Edits to a nanobody against a Rhodovibrio KaiB domain-containing protein

The starting design was a 114-residue nanobody that sat against a KaiB domain-containing protein from Rhodovibrio, mainly through CDR2. All structures and binding changes described here were computed, and none was measured in the laboratory.

Target sequence: MSDGGSERQPAAQVDSLTVFIAGDAPSSRQAMTNLTGVLDSLDIPPERLEVVDVLTNPAAALKAGALVTPSLQVKRGQQVYWFLGDLTEQRDLLAFLV

Starting nanobody: QVQLVESGGGLVQAEGSLRLSCLVSGDVPNLNDAGWYRQAPGKQREFVARIIVYDITYYADSVRGRFTISKDNSKKTLYLQMGSLQPEDTAVYYCRLVYGGDYWGQGTQVTVSS

Numbering runs sequentially along each chain, not by an antibody scheme. Binder V53, Y54 and I56 gathered around target M32, on a helix. Y54 also hydrogen-bonded to the target's G23 backbone, while binder R50 bonded to the backbone of target P46 and L49. Binder Y58 lay against target T36 and P46, and framework F47 against target E47. Each round edited the best design so far, and its edits were carried forward only where stated.

Round 1. The edits were Y54→R and Y58→F in CDR2. Y54 had contacted target I21, G23, S28, R29 and M32, and Y58 had hydrogen-bonded to T36. The pair seemed to hurt predicted binding badly, and no reliable pose emerged. Arginine may have been repelled by target R29, and phenylalanine lacks the hydroxyl to bond with T36.

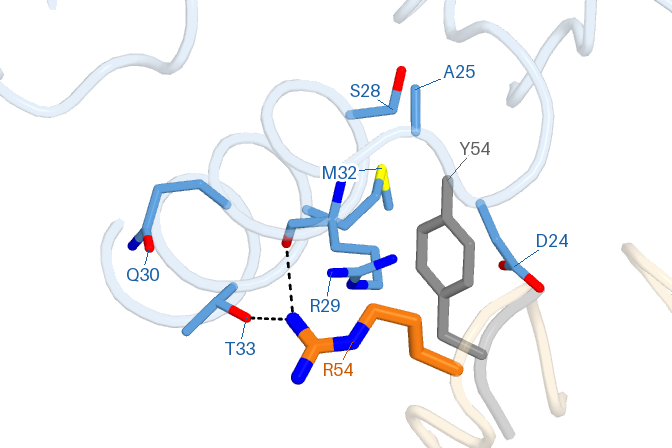
Y54→R near target S28, R29 and M32, with the old side chain gray, the new one orange and target residues blue. These views use one predicted model apiece and draw its polar contacts as dashes; the text follows the consensus of the predictions, so the two can differ.

Round 2. R50→Y and Y54→E replaced the CDR2 residues that bonded to the target backbone, at P46 and L49 and at G23 respectively. In prediction, this variant greatly underperformed the starting design and could not be placed with confidence. Glutamate might have complemented target R29, but was probably a poor cover for nonpolar M32.

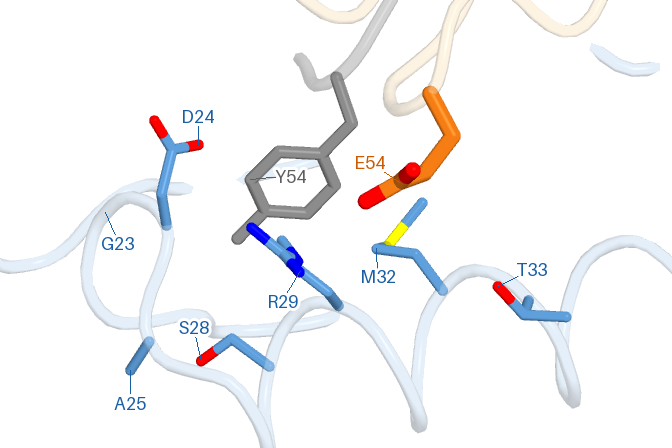
Y54→E beside target G23, R29 and M32.

Round 3. R50→K shortened the side chain bonded to target P46 and L49, and Y99→G removed a CDR3 ring with no consistent contact. The pair appeared beneficial to predicted binding and was carried forward. K50 kept both bonds and packed against P46, while the G99 backbone bonded to target N57. Binder D33 and I52 engaged target V51, although Y54 left I21 and Y58 lost its bond to T36. Glycine may have let CDR3 approach more closely, but neither edit was tested alone.

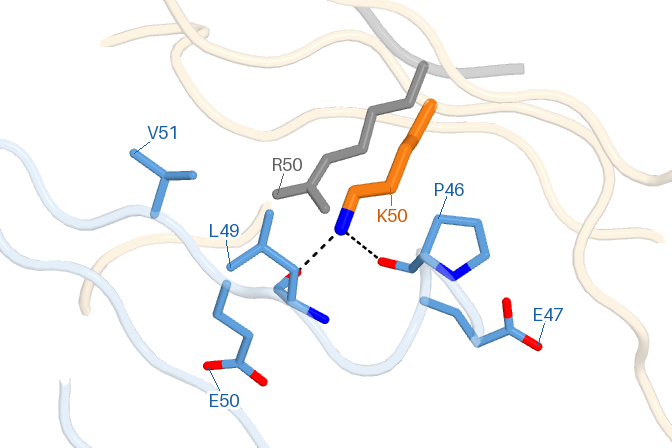
R50→K near target P46, E47 and L49.

Round 4. P29→S altered a CDR1 residue grazing target T56 and N57, and Y58→S removed the ring resting on P46. Modelled binding dropped sharply. S58 still met P46, and S29 still brushed T56. These small contact changes did not explain the drop, though losing proline may have loosened CDR1.

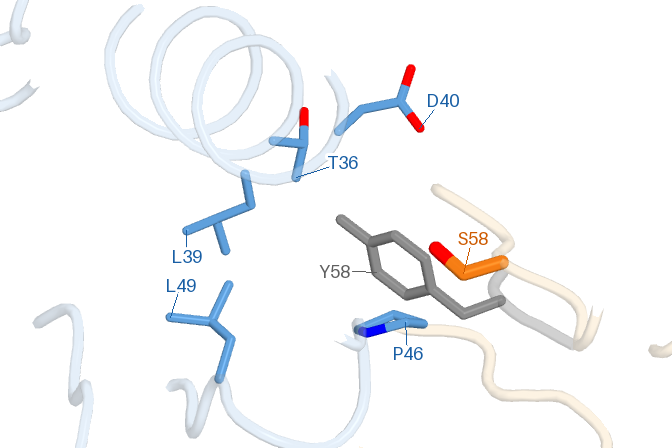
Y58→S near target T36, L39 and P46.

Round 5. Y58→K changed the contact with target P46, and G99→M added a side chain where the backbone bonded to N57. The edits seemed to hurt predicted binding. K58 packed against target T36 and P46 and formed a salt bridge with D40, but M99 only skimmed N57. The lost backbone bond may have outweighed the new charge pair.

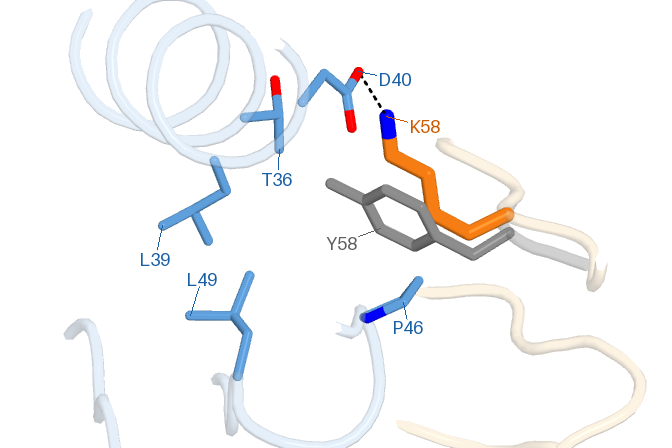
Y58→K near target T36, D40 and P46.

Round 6. Y58→T and G99→F revisited the same contacts with target P46 and N57. The variant was predicted to underperform the best design so far. T58 stayed on P46, and F99 packed against N57 without the backbone bond. Binder R96 gained a salt bridge with target E50 and binder N32 a bond to T56, but binder D102 came near the like-charged E50, and F47 and K50 lost hold of P46. Bulk at position 99 may have shifted the fit.

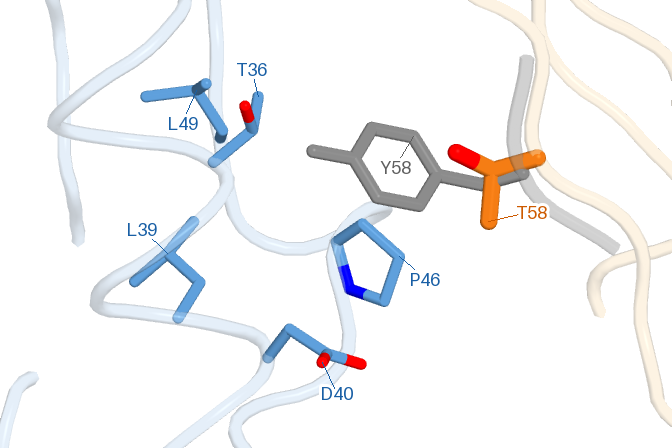
Y58→T near target T36 and P46.

Round 7. N32→M replaced a CDR1 residue in light contact with target V51, D53 and T56, and V53→M lengthened one nestled among target I21, M32 and V51. Together they appeared highly detrimental to predicted binding, leaving no dependable pose. The hydrophobic patch may have had too little room for a long side chain.

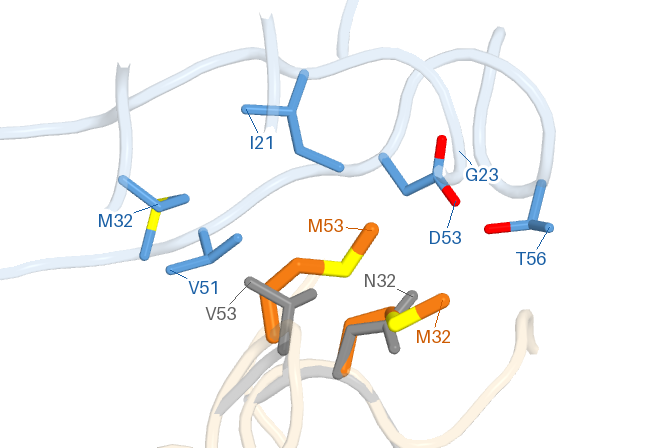
V53→M and N32→M near target I21, M32, V51 and T56.

Round 8. D33→E lengthened the CDR1 side chain bonded to the target's V51 backbone, and Y54→F removed the hydroxyl from the residue bonded to G23. Computed binding fell steeply, and the placement was uncertain. Though conservative, both edits could have disrupted hydrogen bonds that depend on exact geometry.

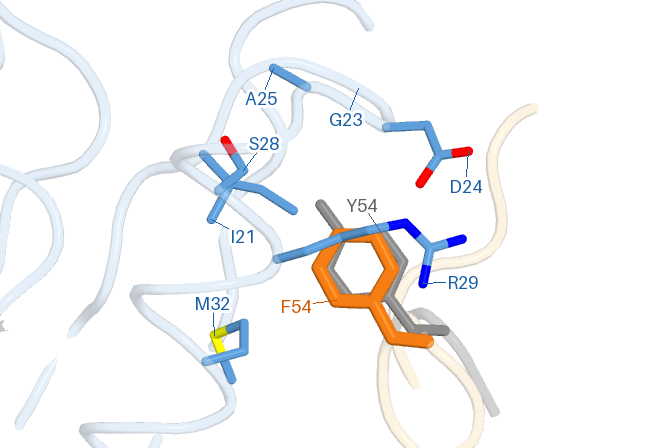
Y54→F near target G23, S28, R29 and M32.

Round 9. Y54→F, at the G23 bond, was now paired with V53→I, at the patch formed by target I21, M32 and V51. This seemed to hurt predicted binding severely. F54 kept its packing on target S28, R29 and M32 and reached D24, but lost the G23 bond, while I53 retained only I21. The ring alone may not have sufficed, or the larger I53 may have fitted poorly.

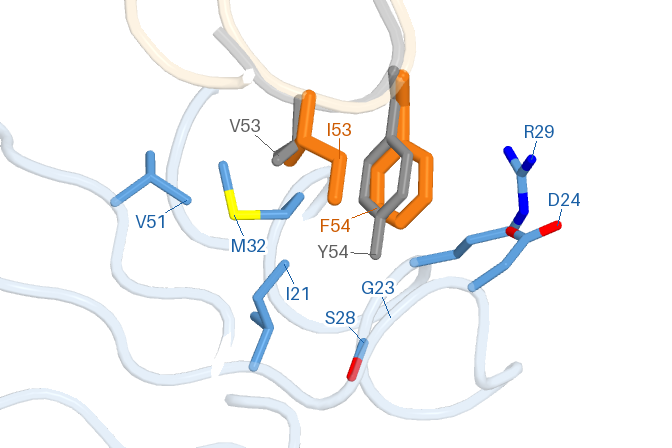
Y54→F and V53→I near target I21, G23, M32 and V51.

Round 10. I56→Q made a CDR2 residue lying on target M32 and T36 polar, and Y58→M replaced the ring on P46. The variant was predicted to fall far short of the best design so far. M58 kept the P46 contact, and Q56 bonded to T36 but left M32. A hydrogen bond was perhaps a poor exchange for nonpolar packing.

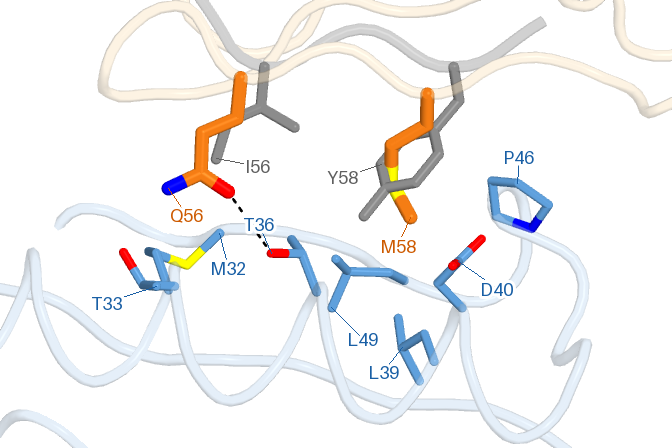
Y58→M and I56→Q near target M32, T36 and P46.

Round 11. P29→S, at the light contact with target T56 and N57, was combined with Y54→L, at G23, S28, R29 and M32. The combination appeared strongly detrimental to predicted binding and gave no trustworthy pose. Leucine offers neither tyrosine's flat ring nor its hydroxyl, though P29→S may also have contributed.

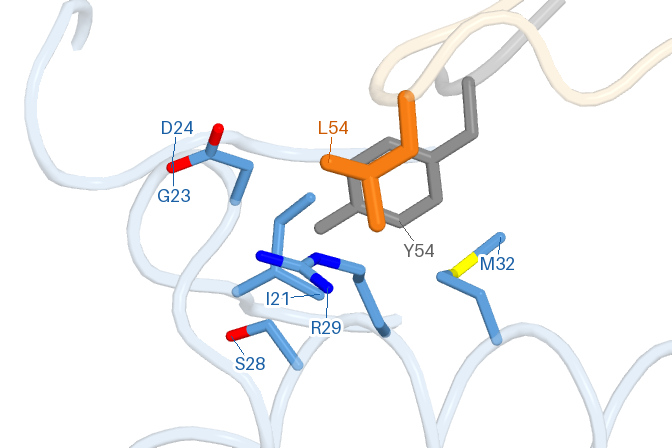
Y54→L near target G23, R29 and M32.

Round 12. In CDR3, V98→R replaced a residue resting on target E50, and G101→P one with no lasting contact. Modelled binding rose, and both edits were kept. R98 formed a salt bridge with E50 and bonded to the target's E47 backbone, while the G99 backbone gained a bond to E50. P101 only brushed N57. Arginine plausibly suited this acidic stretch, although proline may also have helped by stiffening the loop.

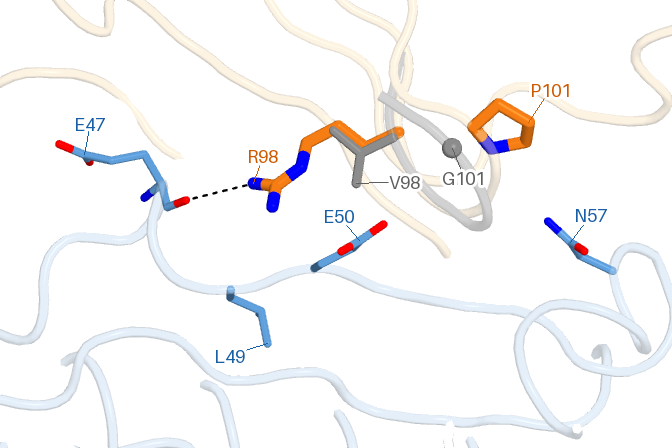
V98→R and G101→P near target E47, E50 and N57.

Round 13. D33→L and I52→L changed the residues that respectively bonded to and packed against target V51. The pair seemed to hurt predicted binding greatly, and no convincing pose was found. Leucine's side chain cannot hydrogen-bond as aspartate's does, and its different branching may have fitted poorly at position 52.

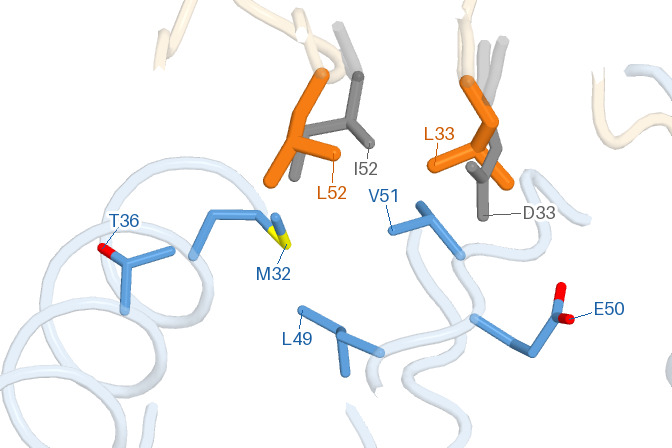
D33→L and I52→L near target L49, E50 and V51.

Round 14. Y58→L replaced the ring on target P46, and P101→W enlarged the residue grazing N57. The variant was predicted to outperform the best design so far and took its place. L58 held P46, W101 packed against N57, and the binder's G100 backbone bonded to target E50. K50 let go of P46, and V53 of I21. Tryptophan's broad face may have steadied CDR3, with leucine sufficing at P46, but their contributions were not separated.

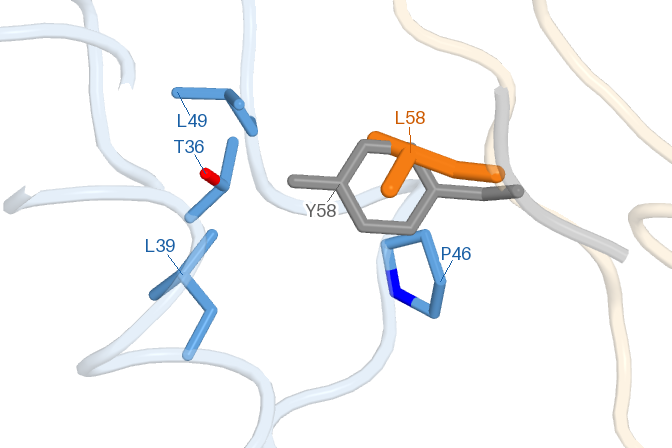
Y58→L near target T36, L39 and P46.

Round 15. N30→H altered a CDR1 residue at the fringe of target T56, and G99→L replaced the glycine bonded to E50 and N57. The edits appeared very detrimental to predicted binding. Neither new residue held a contact. CDR2 regained target P46 and I21, but binder P29, N32 and D33 lost their contacts with T56 and V51. As in rounds 5 and 6, a side chain at position 99 may have obstructed the backbone's approach.

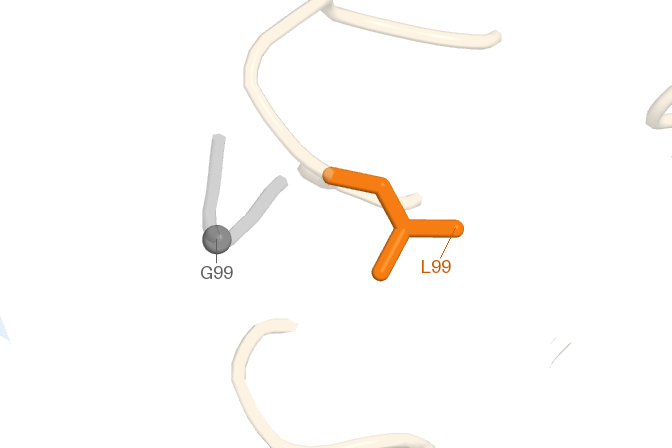
G99→L, with the old binder laid onto the new pose and no target residue close enough to be drawn.

Round 16. I52→F enlarged the residue on target V51, and L58→Q made the P46 contact polar. Computed binding declined. F52 spread across target M32, L49 and V51, and Q58 stayed on P46. Binder K50 packed against P46 again, while V53 traded V51 for I21. The ring may have displaced its neighbor, or glutamine may have suited P46 less well.

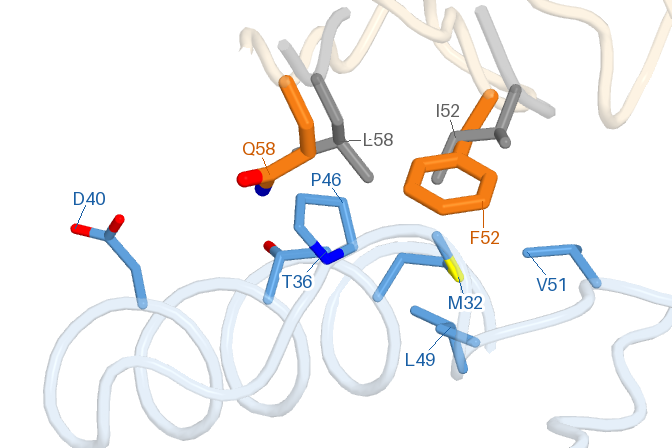
I52→F and L58→Q near target M32, P46, L49 and V51.

The best design overall came from round 14 and carried R50→K, Y58→L, V98→R, Y99→G and P101→W (originally G101). It was predicted to bind far better than the start, with a confidently modelled interface.

Final nanobody: QVQLVESGGGLVQAEGSLRLSCLVSGDVPNLNDAGWYRQAPGKQREFVAKIIVYDITLYADSVRGRFTISKDNSKKTLYLQMGSLQPEDTAVYYCRLRGGWDYWGQGTQVTVSS

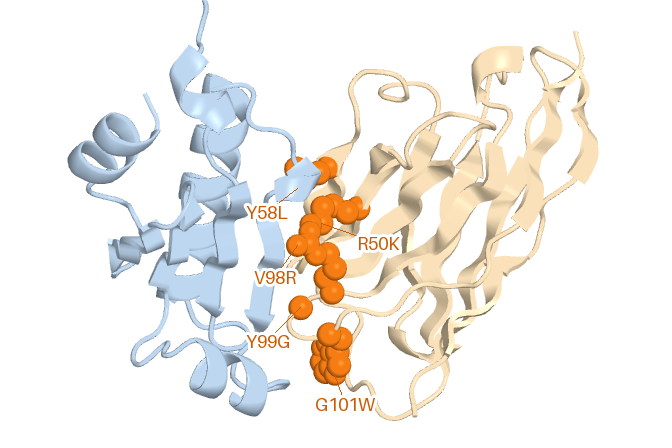
The final complex, with the target pale blue, the binder pale orange and side chains that differ from the start as orange spheres.

Because edits came in pairs, preferences at single positions remain inferences. The predictions favored a CDR2 with compact hydrophobic I52, V53 and I56 over target V51 and M32, and tyrosine at 54 to cover S28, R29 and M32 while bonding to G23. They also favored binder D33 and K50 bonding to the backbone of the target strand at V51 and L49, with F47 and L58 on P46 and P29 and N32 at T56. In CDR3, they favored positively charged R98 against target E50, glycines at 99 and 100 for backbone bonds, and a broad aromatic at 101 against N57. On this evidence, the changes to avoid were replacing Y54 or D33, enlarging I52 or V53, making I56 polar and adding bulk at 99, even where a variant gained new contacts.